Engineer: The binder, an antibody Fv, covers a mostly helical surface of an HPt domain-containing protein, where hydrophobic side chains lie among charged ones.

Target: MGDEKHLSIIRTSYLRDLQIQFQKEVTELIDIYLHDAKRKIANLHKALLDANYANYIGAVRELRLRSVDVGAIQFSYRCLQLEIAVQEMRLEFIKELTSLLESEFVAVQLALEHLKASKSQKGSYLIKEYS

Starting binder: VH: EVQLVESGGGLVQPDGSLRLSCAVSGYTFIDSDVINWIRQTPGKGLEWVASVYGSGLKEYNPSVKGRITISRDGSKNTFYLQMNSLRAEDTAVYYCAKEEALLIPPALDVWGQGTLVTVSS VL: DIQLTQSPSSLSASVGDRVTITCRASKSLNYFDINLLNWYQQKPGRAPKLLIYAASNLQSGVPSRFSGSGSGTDFTLTISSLQPEDFATYYCQQDILFTSTFGQGTKVEIK

Folding the sequences together gives this model.
């Protein structure tokens, strides 16, 4: 089912915990994450082209930490692999893993947008029923 | 539920070839998913052989690189292990196994039943 | 390559005993405060079953008498009170940078 795929990409209990910690709507938390993650993804490509591995590992480490926060566990493990590859200077793994990471981020974005749409529909539905 | 079923094992002579299959059901693969081939001998225990990602990325144990290739069909639900130039040390039970994507690190949570490959002396 | 050495290779124990199995890695498995070491249980004629991931995290459905500890190069699997269904072979495993290796196994037998 489509919802089962989204649950395997995003562990939603993490979003619930994050919402409690920051006292914000889950849609706001998703928007903050996606905005920040898109910038970090763009910077990974530039850092790789420039062979700036210090900037690369910094960006991918932050991406890992923020991805755990929103429950993107499989994606965060890919980030961990990139951190290890940079630490070990395995350049071919870095290129292949970066391509895989970018593909996986598309799936993360789609899953989070789906969750936003589900929350928006529930909110809209509830307003309609009380109106 | 996810199920993996290996087939294609059997008796083969040294320098022979064999193709193993791993049929996956109950799951639709995405690029980050991984299928692993693991073999087991009474004397050596468990040994990783090869991995293939949903994306098509492939990795091999150095001990088998050049003799063994992993692949998947166009449907992306059947995976193959082509073994060539077989040796006595390749005698083992061969498992396919899928990683649990919601763990850090992912770990091998779903395994098939195994298929026996015997390379006669 | 990272080699994993388990100790002991086999042991005999009675129901109710506390059992401790060790796994030593040839290189540290601690990366960015995560210990990349898993434990599996295998009964005769069956495929392995995941028990513990990341050194100390219990997999869903695994009894709480199982626990894992350790970091870096030295790891321990503990069964606090051995049950009849726990007589099996136990394996540690690491999977770093597309290279996966297993320990040689520890067989736990009934005394």
């Amino acid at each position: 089912m489509g919802d089962e795929k989204h649950l395997s990409i995003i562990r939603t209990s993490y979003l619930r915990d994050l919402q409690i910690q920051f006292q914000k709507e889950v849609t706001e938390l998703i928007d903050i994450y996606l905005h920040d993650a898109k910038r970090k993804i763009a910077n990974l490509h530039k850092a790789l082209l420039d062979a700036n591995y210090a900037n690369y590992i910094g960006a991918v480490r932050e991406l890992r930490l923020r991805s755990v926060d929103v429950g993107a566990i499989q994606f965060s493990y890919r980030c961990l692999q990139l951190e290890i590859a940079v630490q070990e200077m395995r350049l071919e793994f870095i290129k292949e893993l970066t391509s895989l990471l970018e593909s996986e981020f598309v799936a993360v974005q789609l899953a989070l947008e789906h969750l936003k749409a589900s929350k928006s529909q529930k909110g809209s539905y509830l307003i309609k029923e009380y109106s | 539920e996810v199920q993996l079923v290996e087939s294609g094992g059997g008796l083969v002579q040294p320098d022979g070839s064999l193709r193993l299959s791993c049929a996956v059901s109950g799951y639709t693969f995405i690029d980050s998913d991984v299928i692993n081939w693991i073999r087991q001998t009474p004397g050596k225990g468990l040994e990783w052989v090869a991995s293939v990602y949903g994306s098509g990325l492939k990795e091999y144990n150095p001990s088998v690189k050049g003799r063994i290739t992993i692949s998947r069909d166009g449907s992306k639900n059947t995976f193959y292990l082509q073994m060539n130039s077989l040796r006595a040390e390749d005698t083992a039970v061969y498992y396919c196994a899928k990683e649990e994507a919601l763990l850090i690190p992912p770990a091998l949570d779903v395994w098939g039943q195994g298929t026996l490959v015997t390379v006669s002396s | 390559d990272i080699q994993l050495t388990q100790s002991p290779s086999s042991l005999s124990a009675s129901v109710g005993d506390r059992v401790t199995i060790t796994c030593r890695a040839s290189k540290s498995l601690n990366y960015f405060d995560i210990n990349l070491l898993n434990w599996y249980q295998q009964k005769p004629g069956r495929a392995p079953k995941l028990l513990i991931y990341a050194a100390s995290n219990l997999q869903s459905g695994v009894p709480s008498r199982f626990s894992g500890s350790g970091s870096g190069t030295d790891f321990t699997l503990t069964i606090s009170s051995l049950q009849p269904e726990d007589f099996a072979t136990y394996y540690c495993q690491q999977d770093i940078l597309f290279t996966s290796t297993f320990g040689q196994g520890t067989k736990v037998e009934i005394k």

Analyst: Every structure and binding verdict here comes from computation, not experiment. H: and L: mark the binder's heavy and light chains, each numbered sequentially; target residues have no prefix.

Engineer: Take E to K at position H:59, close to E96, and D to G at H:109, which has no stable contact. Would they disrupt binding?

Analyst: No, they enhance predicted binding, and the variant becomes the parent sequence. H:K59 forms a salt bridge with E96. Turning repulsion into attraction probably helps, though the changes aren't separated.

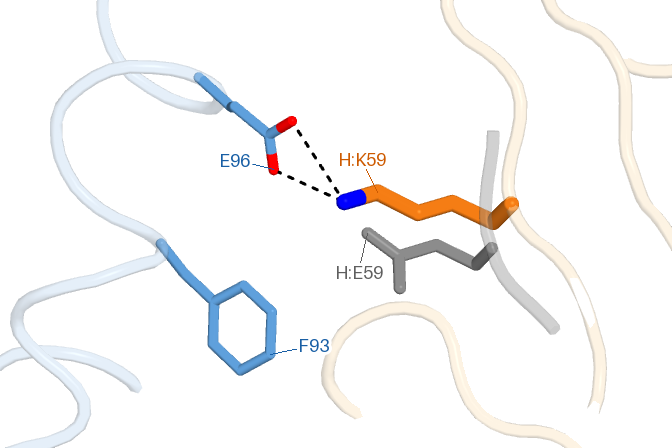
E to K at H:59 near F93 and E96, with the old side chain gray, the new orange and the target blue. Only one of the repeated predictions is pictured each time, with dashes for its possible hydrogen bonds; a bond that most other predictions lack is treated as absent in the text.

Engineer: H:Y53 rests on L100; L:Y31 touches I84 and hydrogen-bonds to E88. Claim: with Y to D at H:53 and Y to I at L:31, binding stays about equal. True or false?

Analyst: False; predicted binding is far worse, with no reliable placement on the target. Losing aromatic packing or putting charge beside L100 could be responsible.

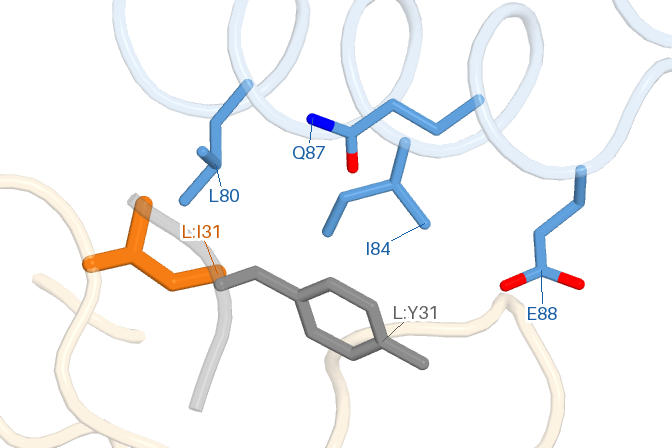
Y to I at L:31, near I84 and E88.

Engineer: Weaker or stronger: K to P at H:59, the partner of E96, plus L to G at H:102, which touches S8, R11 and I73?

Analyst: Neither, as modelled, so the parent sequence stays. The salt bridge and leucine packing go, but H:G102 keeps a backbone hydrogen bond to R11. The contacts don't explain why the losses cost so little.

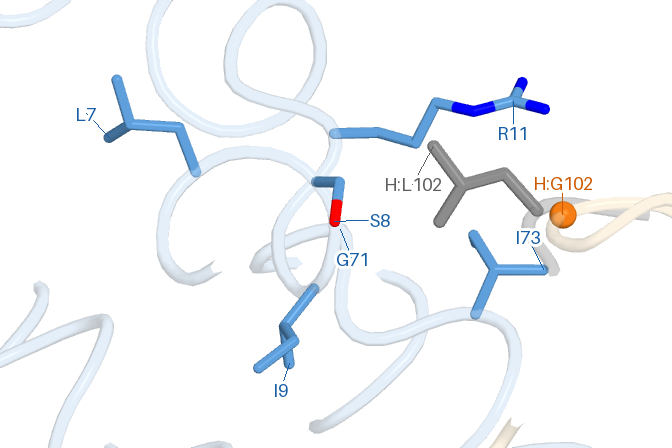
L to G at H:102, near S8, R11 and I73.

Engineer: L:F32 lies against L80 and E83, and L:D95 has a backbone hydrogen bond to Y77. Would F to I at L:32 and D to N at L:95 disrupt binding?

Analyst: Yes, severely in the prediction, which finds no convincing complex. Branched isoleucine may fit poorly where a flat ring sits, but this step alone can't assign blame.

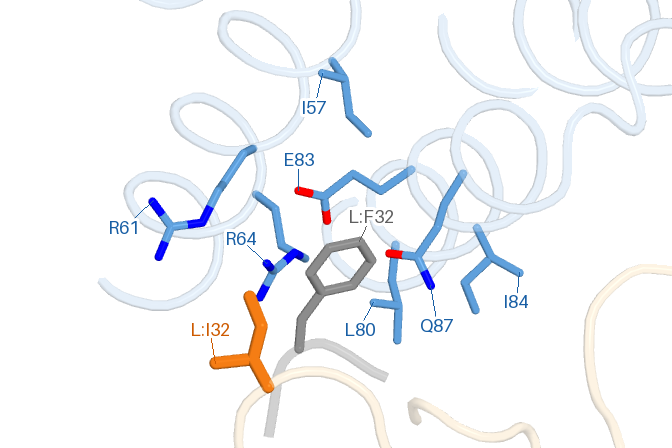
F to I at L:32, overlaid on the parent's pose near L80 and E83.

Engineer: Next come L to Q at H:102, against S8, R11 and I73, and L to F at L:36, which grazes L80 and I84. Claim: binding is about equal. True or false?

Analyst: True, by prediction; neither change is kept. H:Q102 hydrogen-bonds to the S8 backbone and L:F36 presses against L80 and I84, while L:D95 loses its bond to Y77. Gains and losses may cancel.

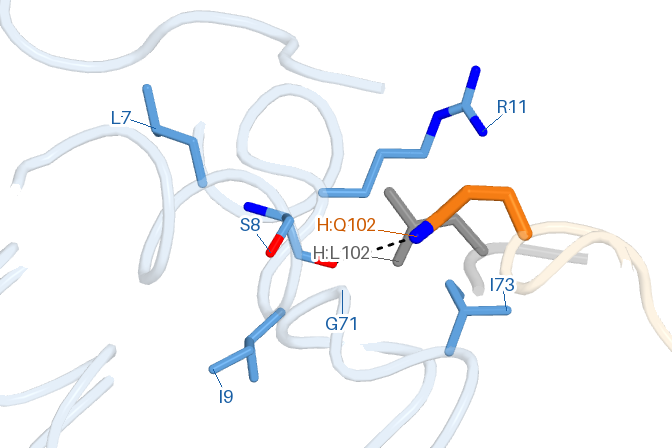
L to Q at H:102, near S8 and R11.

Engineer: H:S32 touches E104, and L:K27 forms a salt bridge with E88. Weaker or stronger: S to N at H:32 with K to Y at L:27?

Analyst: Much weaker, as computed, with no dependable pose. Tyrosine cannot supply the salt bridge, and asparagine may crowd the serine's site.

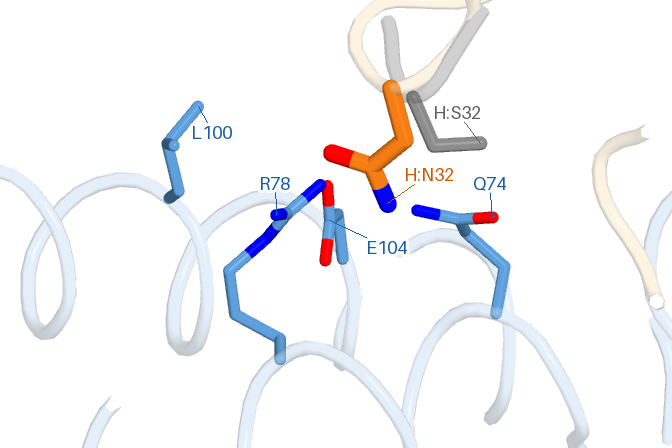
S to N at H:32, overlaid on the parent's pose near Q74 and E104.

Engineer: Would L to V at H:57, which touches L100, and F to Y at L:32, against L80 and E83, disrupt binding?

Analyst: Yes, predicted binding falls sharply and the placement becomes uncertain. Valine may be too short to reach L100, or the added hydroxyl may be hard to accommodate.

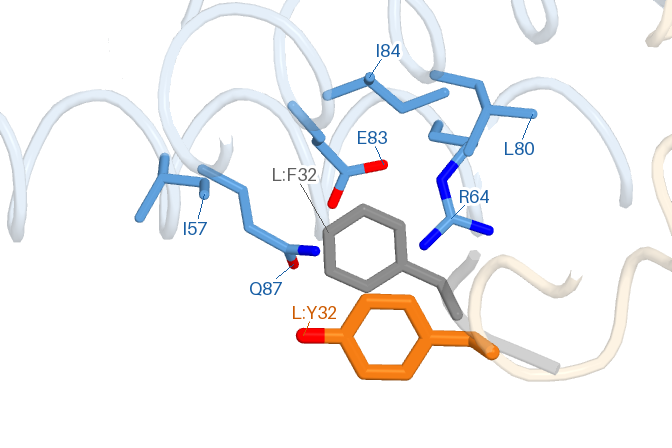
F to Y at L:32, overlaid on the parent's pose near L80 and E83.

Engineer: H:A101 brushes S8 and Q74; H:I104 contacts I73 and Y77. Claim: A to P at H:101 with I to M at H:104 leaves binding about equal. True or false?

Analyst: False; the variant is predicted to bind better and becomes the parent sequence. H:P101 settles against S8, and H:M104 spans S76, Y77 and L80, though H:D31 loses its hydrogen bond to S103. Proline may steady the loop while flexible methionine follows the helix surface.

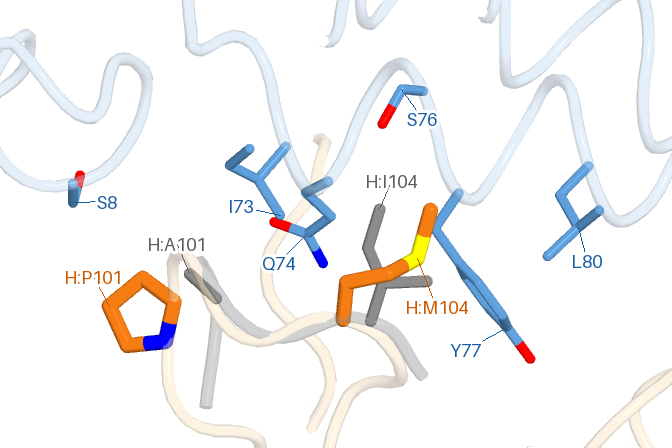
A to P at H:101 and I to M at H:104, near S8, Y77 and L80.

Engineer: Weaker or stronger: P to G at H:101, against S8, with L to E at H:103, which skims R11 and I73?

Analyst: Far weaker in the prediction, despite a new salt bridge from H:E103 to R11. H:G101 only grazes Q74, and H:M104 leaves S76. A looser loop may outweigh the charge pairing.

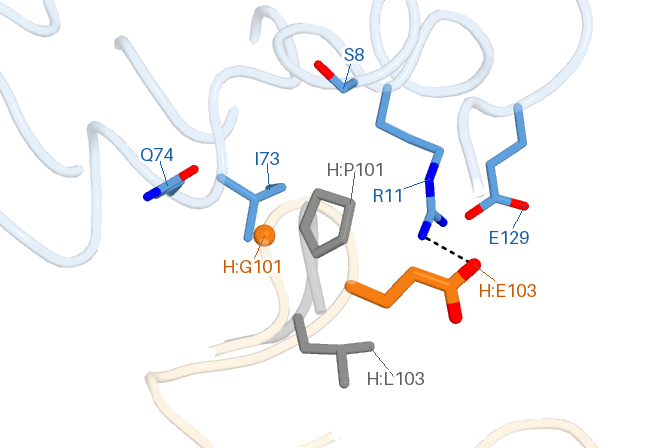
P to G at H:101 and L to E at H:103, near S8, R11 and Q74.

Engineer: Would L to I at H:57, on L100, and A to G at H:107, without lasting contact, disrupt binding?

Analyst: No, modelled binding improves, and both join the parent sequence. H:I57 touches E96 as well as L100, and H:T28 gains a backbone hydrogen bond to K5. H:G107 still makes no stable contact, so any contribution from it is presumably indirect.

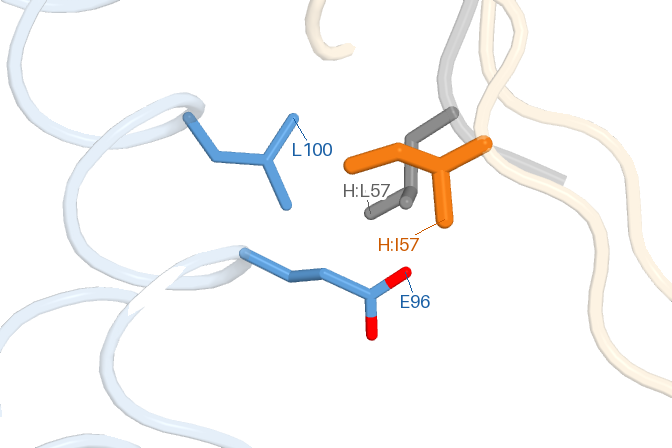
L to I at H:57, near E96 and L100.

Engineer: L:Y31 contacts I84 and E88, and the L:D95 backbone bonds to Y77. Claim: Y to Q at L:31 with D to N at L:95 binds about equally. True or false?

Analyst: True, as predicted; the parent sequence stays. L:Q31 still touches I84 and hydrogen-bonds to Q87 instead of E88. L:N95 keeps the backbone bond, suggesting that isoleucine at L:32 is the problem in that earlier pairing.

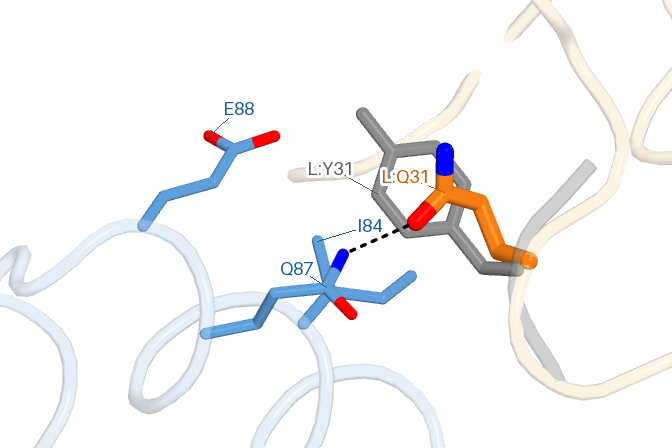
Y to Q at L:31, near I84, Q87 and E88.

Engineer: Weaker or stronger: I to R at H:30, against K5 and I9, with I to L at H:57, against E96 and L100?

Analyst: Neither, computationally, and they aren't kept. H:R30 touches I9 and hydrogen-bonds to Q74 and the S8 backbone, perhaps offsetting the loss of H:T28's bond to K5. H:L57 reaches both E96 and L100, so those contacts don't require isoleucine.

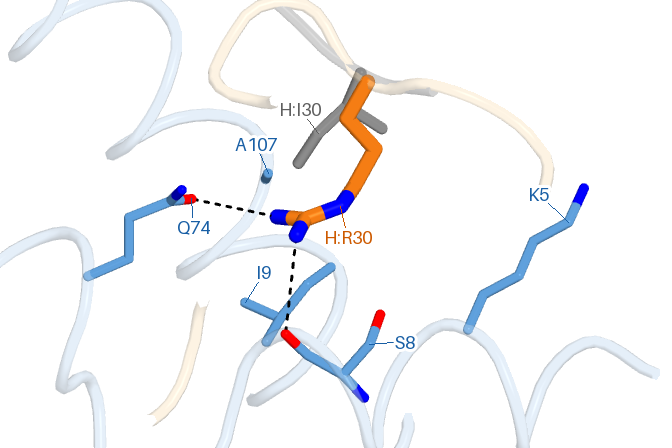
I to R at H:30, near S8, I9 and Q74.

Engineer: L:L97 nestles among Q81, I84, A85, R90 and F93. Would L to Y there, plus Y to W at L:31, on I84 and E88, disrupt binding?

Analyst: Yes, expected binding drops steeply. L:Y97 contacts only I84 and E88, while L:W31 touches I84 and Q87 but loses the E88 hydrogen bond. Tyrosine is probably too bulky for leucine's niche, although tryptophan may share the blame.

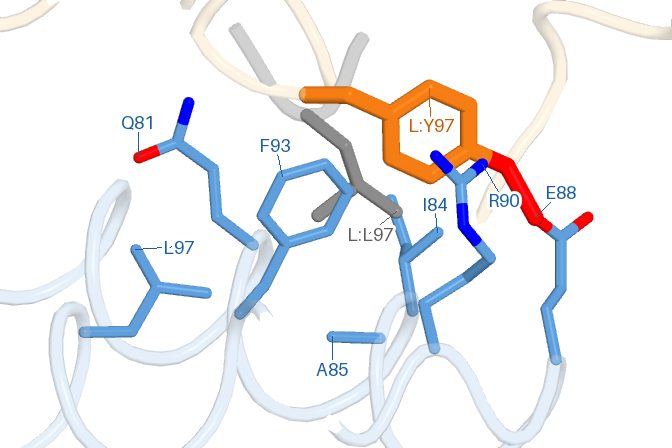
L to Y at L:97, near I84, E88 and F93.

Engineer: H:P101 touches S8 and shares a backbone hydrogen bond with Q74. Claim: P to L there, with L to E at L:97 in that same niche, leaves binding about equal. True or false?

Analyst: False; it is predicted to be much worse, with no trustworthy arrangement. Burying a carboxylate near I84 and F93 is likely costly, and the heavy-chain loop may miss proline's rigidity.

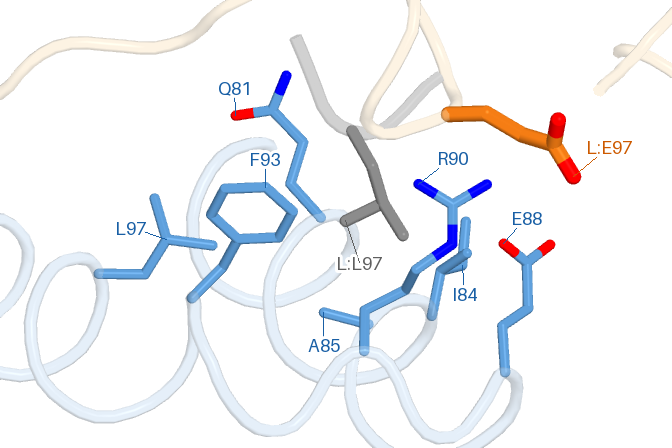
L to E at L:97, near I84, A85 and F93.

Engineer: H:S32 hydrogen-bonds to Q74 and touches E104; H:P106 rests on Y77. Weaker or stronger: S to D at H:32 with P to N at H:106?

Analyst: Much weaker, as modelled. H:D32 keeps the backbone bond to Q74 but loses the side-chain one, and may repel E104. H:N106 still touches Y77, though the loop may be less constrained.

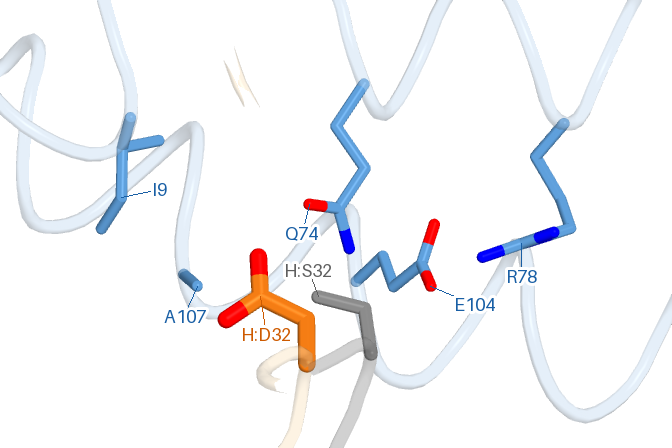
S to D at H:32, near Q74 and E104.

Engineer: Which design comes out best?

Analyst: The parent sequence carrying H:I57, H:K59, H:P101, H:M104, H:G107 and H:G109. It is predicted to bind far better than the start, with a confidently modelled interface.

Final binder: VH: EVQLVESGGGLVQPDGSLRLSCAVSGYTFIDSDVINWIRQTPGKGLEWVASVYGSGIKKYNPSVKGRITISRDGSKNTFYLQMNSLRAEDTAVYYCAKEEPLLMPPGLGVWGQGTLVTVSS VL: DIQLTQSPSSLSASVGDRVTITCRASKSLNYFDINLLNWYQQKPGRAPKLLIYAASNLQSGVPSRFSGSGSGTDFTLTISSLQPEDFATYYCQQDILFTSTFGQGTKVEIK

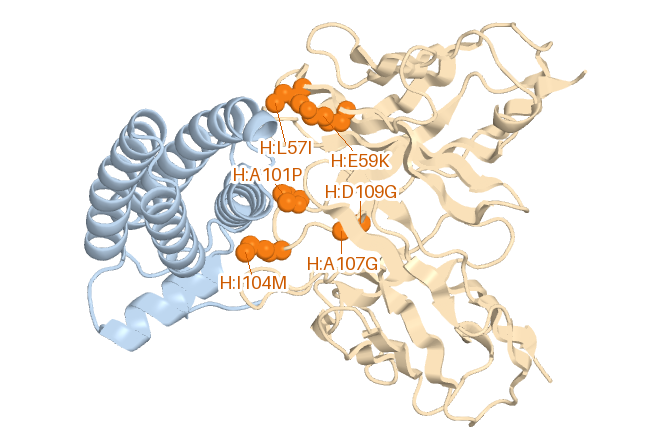
The final complex, target pale blue and binder pale orange, with side chains that differ from the start as orange spheres.

Engineer: What does this target want from a binder?

Analyst: The predictions favor well-fitted hydrophobic side chains along its helices: H:M104, H:P105 and H:P106 around Y77, L:F32 on L80, L:L97 and L:F98 by F93, and H:Y53 and H:I57 on L100. Around these they favor proline at H:101, a small neutral hydrogen-bonder at H:32, and lysines at H:59 and L:27 facing E96 and E88, though the E96 bridge appears dispensable. H:30 and H:102 look tolerant, and L:31 accepts glutamine.

Because the changes come in pairs, individual warnings are inferences. The predictions argue against acids facing E96 or E104, charge on the hydrophobic patches, extra bulk at L:97, and replacing L:F32 or the prolines at H:101 and H:106.